Target, Immunity protein 50 from Bacillaceae: MWYENLEENYFLKSLYNEIPKLENIRIEGIYIKEEGRKVTLHFDMPFYAEKPPKKWANLGYNSIALEVDIFDIHSLEMKTLSDTYRGNIEINKDDQGLIEINITGEVTAKIKADAGLIQSINGYINGALEKE

Starting minibinder, 75 residues: GRERRERLERDKEIIARFARALASGRPFTREQLEQMKAQAQEILMAVQSDGDVDESFRDAIGRVLVSLAKRLRAQ

In silico complex, binder last:
Amino acid sequence: MWYENLEENYFLKSLYNEIPKLENIRIEGIYIKEEGRKVTLHFDMPFYAEKPPKKWANLGYNSIALEVDIFDIHSLEMKTLSDTYRGNIEINKDDQGLIEINITGEVTAKIKADAGLIQSINGYINGALEKE
Amino acid sequence: GRERRERLERDKEIIARFARALASGRPFTREQLEQMKAQAQEILMAVQSDGDVDESFRDAIGRVLVSLAKRLRAQ
């Protein structure tokens, strides 16, 4: 599973009975930092937490956004095909222990790097999902 | 409040010390690396879901943790 190849995935594991695949998700952004040595992926989980903390439930959150940091980039290819960023994210480890990230869909990317880490996990209210 | 702010400032100082130590070229034992990792992990867990925490601080924690992971793999 994609999250098993990322450092610091404990809190993410606590939010779900089974962490979903990242299929047809909203990718808010892909940020290139440190002269190309670091990439940050901003994306939504495909659905809200099954076991949210009380604080999130009290705030009425209905969505989860992740920031995943990818460190020490060996190669990066990226192509945007649309003004909307829906796609799929797969994260694997190769024979040499490097992280390989493949993004497909309305944005495509292939990233090879030393390591990845879940930098933040935040609940929020997506207005399009609110019930009335 | 005041206690959360004081804890955050202590944690920032800890991460800054780890970053400097790891950048120094000084060798560390496995036990030292594991102690630094455990403390940095606890700090990240406290702020990983805190949207009010400064993004640059979370970045610093992440860099420390990746550096530690790479050194522990090399042992």

The site lay mostly on target strands, with the nonpolar F71, A115 and L117 amid charged residues. Binder helix 2 met target E8 and Y10, the following loop hydrogen-bonded to the backbone of target I118 and I121, and helix 3 crossed the nonpolar patch. All structures and binding effects described here were computed, and none was measured. Each design was made from, and compared with, the best one so far, called the reference.

## Design 1: R7Q

R7Q was predicted to be tolerated, ranking about level, and was not kept. Neither side chain at this helix 1 position made steady contact with the target.

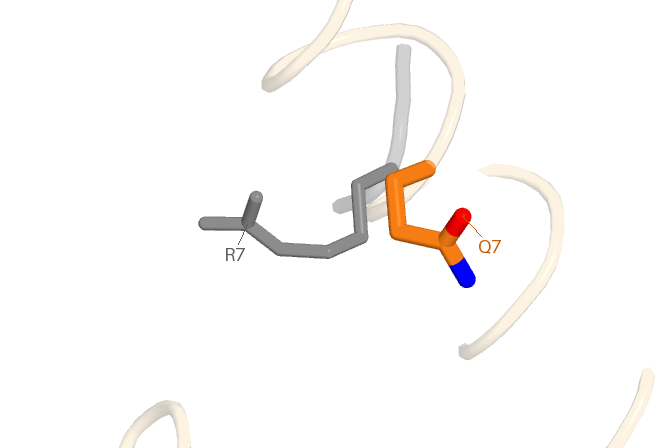
R7Q, with no target residue near enough to draw; close-ups show the old side chain gray, the new one orange and target residues blue. Throughout, dashed lines are the polar contacts of just the one model drawn; the text counts only contacts that most of the models share.

## Design 2: A69K

A69K ranked far higher and became the reference. The helix 3 alanine had only grazed target E7, whereas lysine lay against it and formed a salt bridge. Its reach and complementary charge apparently outweighed any repulsion from nearby target K93.

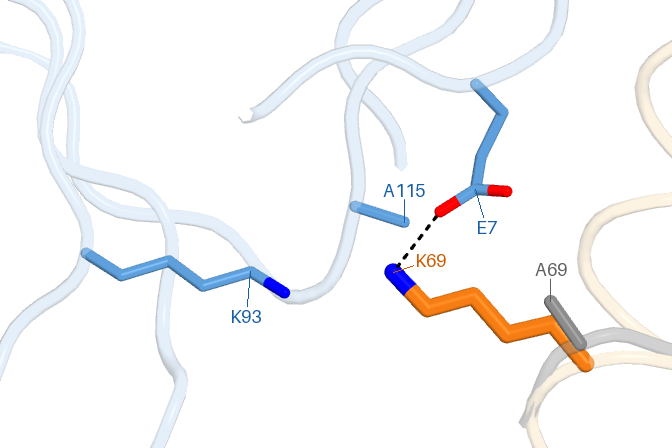
A69K with target E7, K93 and A115.

## Design 3: L44Y/E55H/V66F/R73Q

L44Y/E55H/V66F/R73Q was predicted to be severely damaging and was dropped. In helix 2, Y44 added hydrogen bonds to the backbone of target E8 and I118. In helix 3, H55 lost the salt bridge to target K33, Q73 removed a like charge near target K93, and F66 spread onto target D72 and D114, while binder K70 lost its bridge to D72. The phenylalanine may have crowded that pairing, but no replacement was isolated.

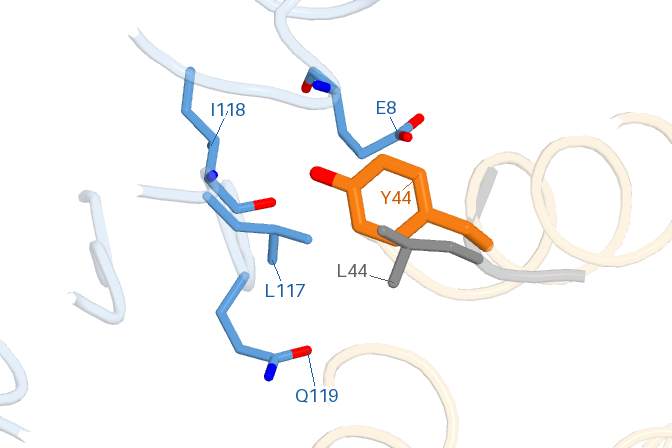
L44Y with target E8, L117, I118 and Q119.

## Design 4: R58Q

With R58Q, predicted affinity decreased sharply, so arginine stayed. It had rested on target Q119 and S120 from helix 3, and without it the binder could not be placed reliably. Its length or charge may matter, though there were no trustworthy new contacts to explain the loss.

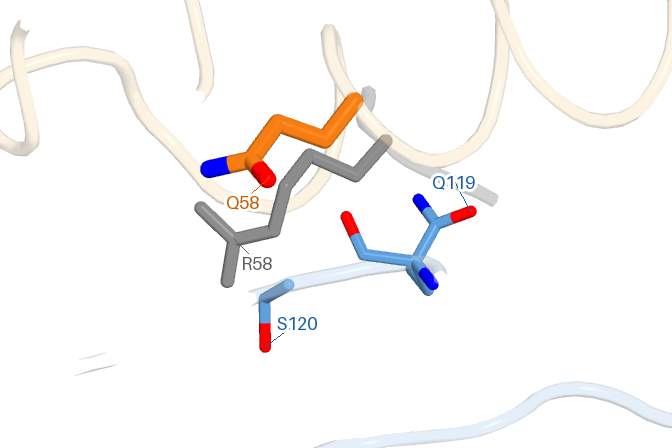
R58Q with target Q119 and S120.

## Design 5: E55R

E55R was predicted to be advantageous and was carried forward. The helix 3 glutamate had paired with target K33 while sitting near target E67. Arginine reversed this, bridging to E67 with K33 as the like-charged neighbour. Pairing with E67 seemed the better bargain, perhaps because the surrounding surface is largely acidic.

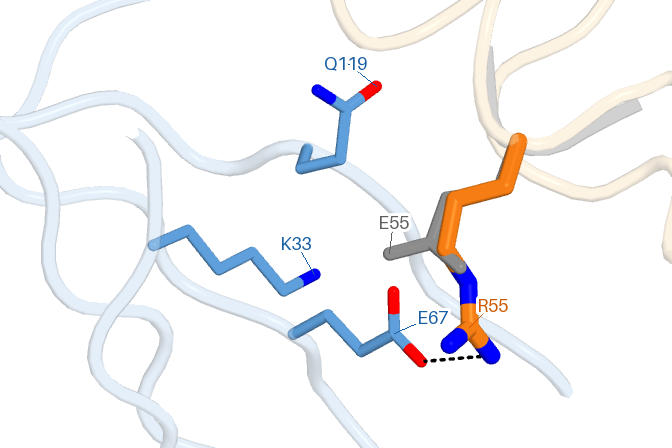
E55R with target K33, E67 and Q119.

## Design 6: Q41K

Q41K ranked lower and was set aside. Lysine still touched target E8 from helix 2 but lost the glutamine's hydrogen bond to it. An opposite charge nearby was apparently no substitute for a well-placed amide.

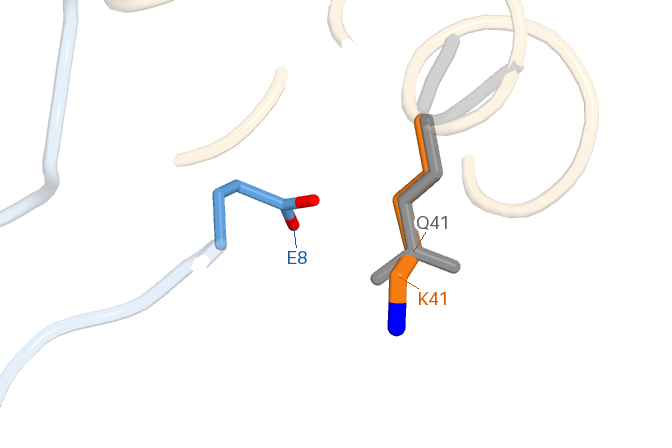
Q41K with target E8.

## Design 7: Q48F/R55L/R63M/L65H

Q48F/R55L/R63M/L65H ranked far worse, leaving the reference unchanged. No dependable binding arrangement emerged. Loop residue Q48 had hydrogen-bonded to the target backbone; in helix 3, R55 and R63 had bridged to target E67 and E34, and L65 had covered target E8 and L117. Stripping out polar partners while making a nonpolar contact polar offered several possible causes, which could not be separated.

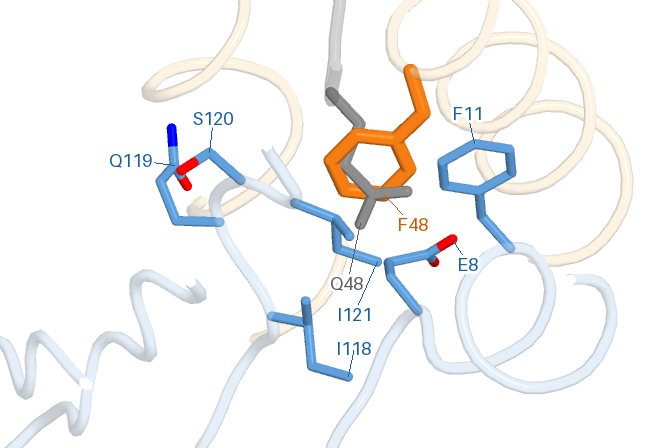
Q48F with target E8, F11 and I118 to I121.

## Design 8: L44H

L44H increased predicted affinity and entered the reference. Histidine preserved the leucine's contact with target E8 and also reached target Q119, hydrogen-bonding to its backbone and side chain. A compact polar ring probably suited this strand, whose hydrogen-bonding groups leucine could not use.

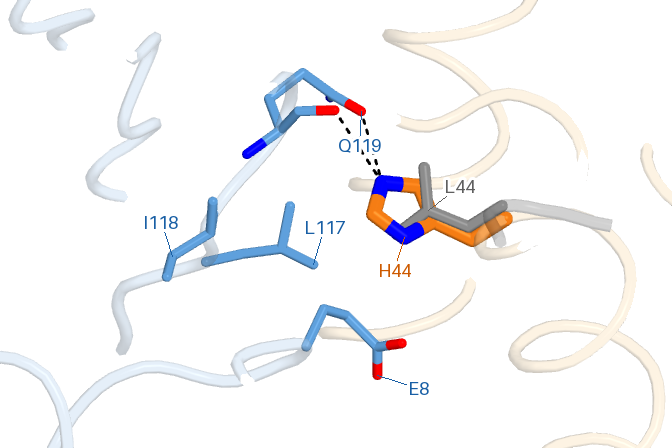
L44H with target E8, L117, I118 and Q119.

## Design 9: G1S

G1S left the ranking essentially unchanged and was not adopted. The binder's N-terminus had no lasting target contact in either form, although binder M45 settled against target Y10.

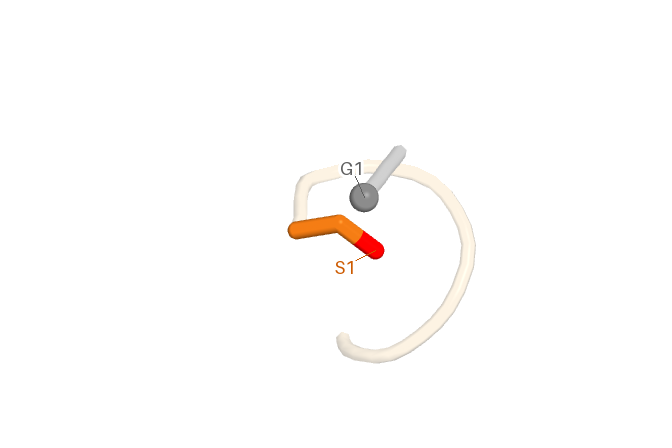
G1S, with no target residue close enough to show.

## Design 10: K70H

K70H was expected to hurt, and lysine was retained. Histidine still leaned on target D114 from helix 3, but the salt bridges to target D72 and D114 disappeared. Being shorter and mostly neutral, it was presumably a poorer partner for these carboxylates.

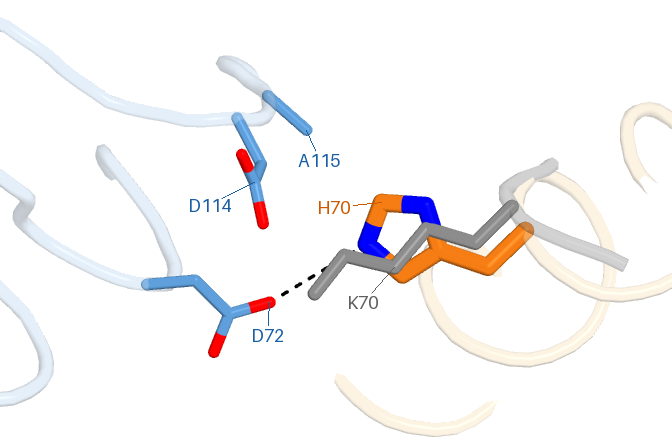
K70H with target D72, D114 and A115.

## Design 11: R55L/R63P/V66F/K69R

R55L/R63P/V66F/K69R ranked far lower and was discarded. L55 gave up the bridge to target E67, and P63 those to target E34 and D72, while binder D59 lost target K38. F66 again extended to target D72 and D114, and R69 kept the bridge to target E7. Lost charge pairs and a proline within helix 3 were plausible causes, with their shares unresolved.

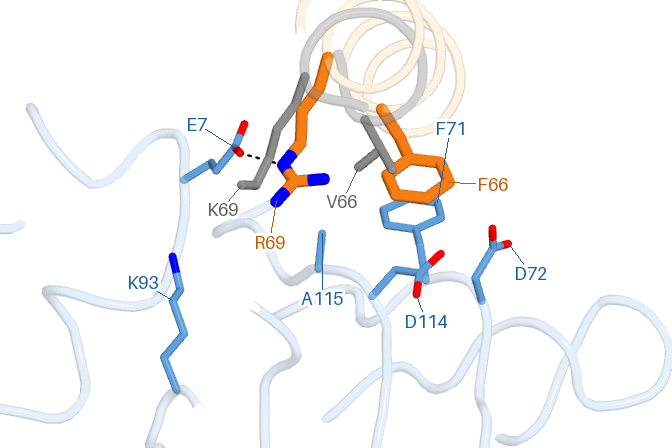
V66F/K69R with target E7, F71, D72, K93, D114 and A115.

## Design 12: K69A

The reversion K69A was predicted to be strongly damaging, so lysine remained. Alanine touched target E7 but could not form the salt bridge, and the contact with target A115 vanished. Binder H44 and Q48 also lost some hydrogen bonds. Mirroring design 2, this argued for a long, positive side chain here.

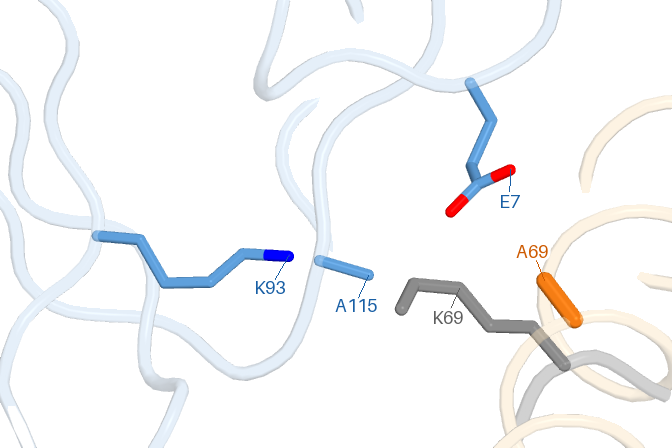
K69A with target E7, K93 and A115.

## Design 13: Q41K/Q48S/G51Q/R58Q

Predicted affinity decreased greatly with Q41K/Q48S/G51Q/R58Q, and none was kept. This time K41 did bridge to target E8. In the loop, Q51 reached target N122 and G123, while S48 held the main-chain bond to target I121 but lost the bonds to the backbone of target E8 and I118. Q58 retained the arginine's contacts with target Q119. Serine was probably too short, but Q41K and R58Q had each ranked lower alone, so it could not be singled out.

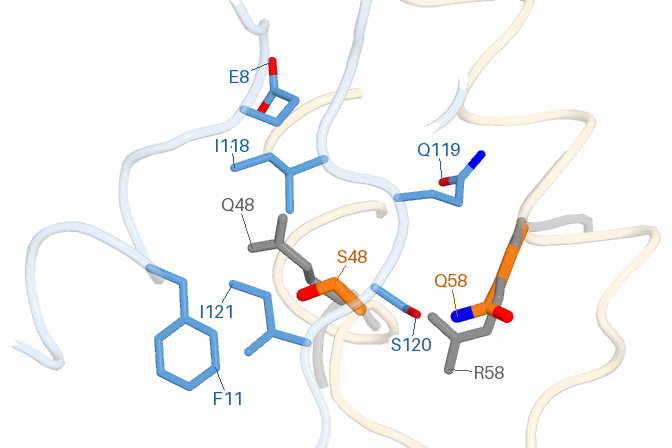
Q48S/R58Q with target E8, F11 and I118 to I121.

## Design 14: S24A

S24A was expected to be neutral, and the reference stood. Neither serine nor alanine engaged the target from this position in helix 1.

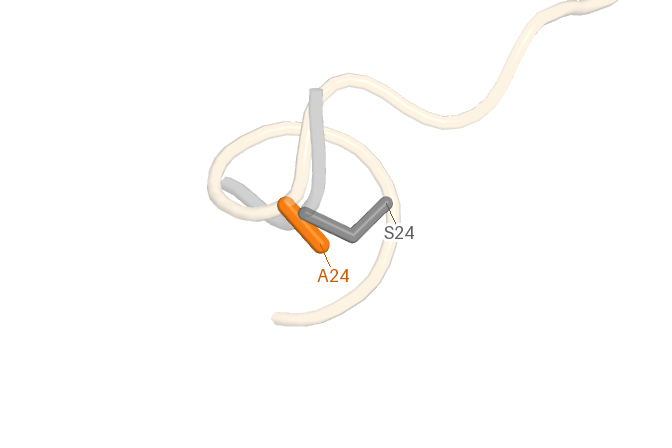
S24A, with no target residue within drawing distance.

## Design 15: D59E

D59E ranked worse and was not retained. The longer acid in helix 3 kept the bridge to target K38, added another to target K33 and no longer sat close to target D69. These seemingly favorable contacts did not explain the result.

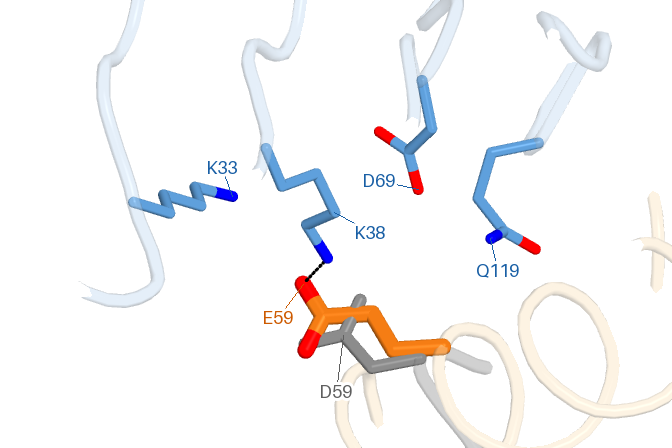
D59E with target K33, K38, D69 and Q119.

## Design 16: R26Q/M45L/V47I/L65I

R26Q/M45L/V47I/L65I was expected to help and became the reference. In helix 2, L45 met target Y10, which methionine had not held steadily. In helix 3, I65 kept target E8 and added target L117. Loop residue Q26 and helix 2 residue I47 stayed off the interface, while binder K37 gained a bridge to target E7. Closer nonpolar packing may have contributed, but the credit belonged to the set.

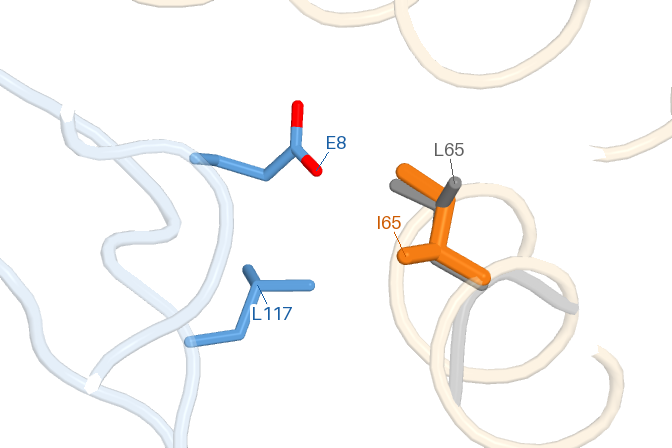
L65I with target E8 and L117.

## Design 17: H44S

H44S ranked lower, and histidine stayed. Serine hydrogen-bonded to target E8 but lost hold of target Q119, while binder L45 shifted from target Y10 to F11. Polarity alone seemed insufficient without the reach to span E8 and Q119.

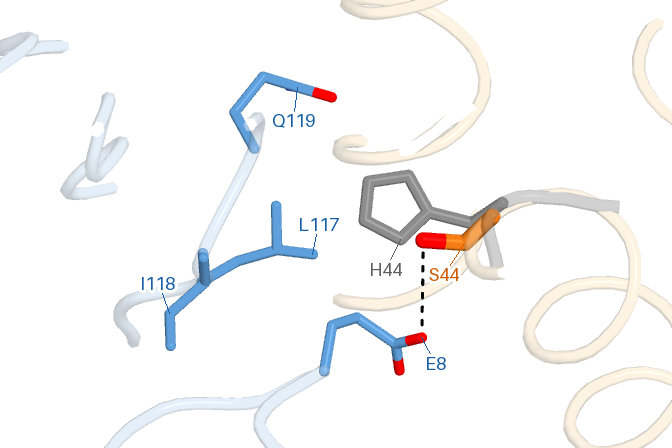
H44S with target E8, L117, I118 and Q119.

## The best design and the target's preferences

Design 16 was the best overall, ranking far above the start with a confidently predicted interface. It carried R26Q/L44H/M45L/V47I/E55R/L65I/A69K.

Final sequence: GRERRERLERDKEIIARFARALASGQPFTREQLEQMKAQAQEIHLAIQSDGDVDRSFRDAIGRVIVSLKKRLRAQ

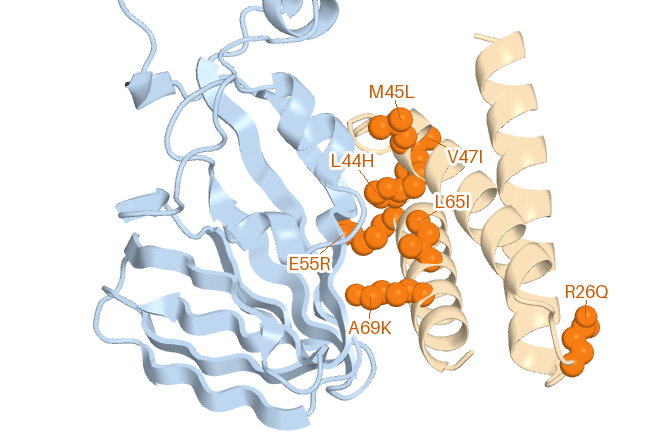
The final complex, with the target pale blue, the binder pale orange and side chains that differ from the start as orange spheres.

The predictions favored long, positive side chains along binder helix 3: K69 against target E7 most clearly, R55 against target E67, and K70 against target D72 and D114. They also strongly favored R58 beside target Q119, and aspartate ranked above glutamate at binder 59. Binder R63 bridged to target E34 and D72, though it was never tested alone.

In helix 2 and the following loop, they favored hydrogen-bonding side chains with sufficient reach: Q41 for target E8, H44 for target Q119 and, on evidence from combined replacements only, Q48 for the target backbone. Modest aliphatic residues at binder 45, 65 and 66 covered target Y10, L117 and F71, respectively.

The predictions argued against removing the positive charges at binder 58, 69 and 70, shrinking H44 or putting lysine at 41. Phenylalanine at binder 48 or 66, tyrosine at 44 and proline at 63 appeared only in much lower-ranking combinations, so they merit caution without being individually to blame.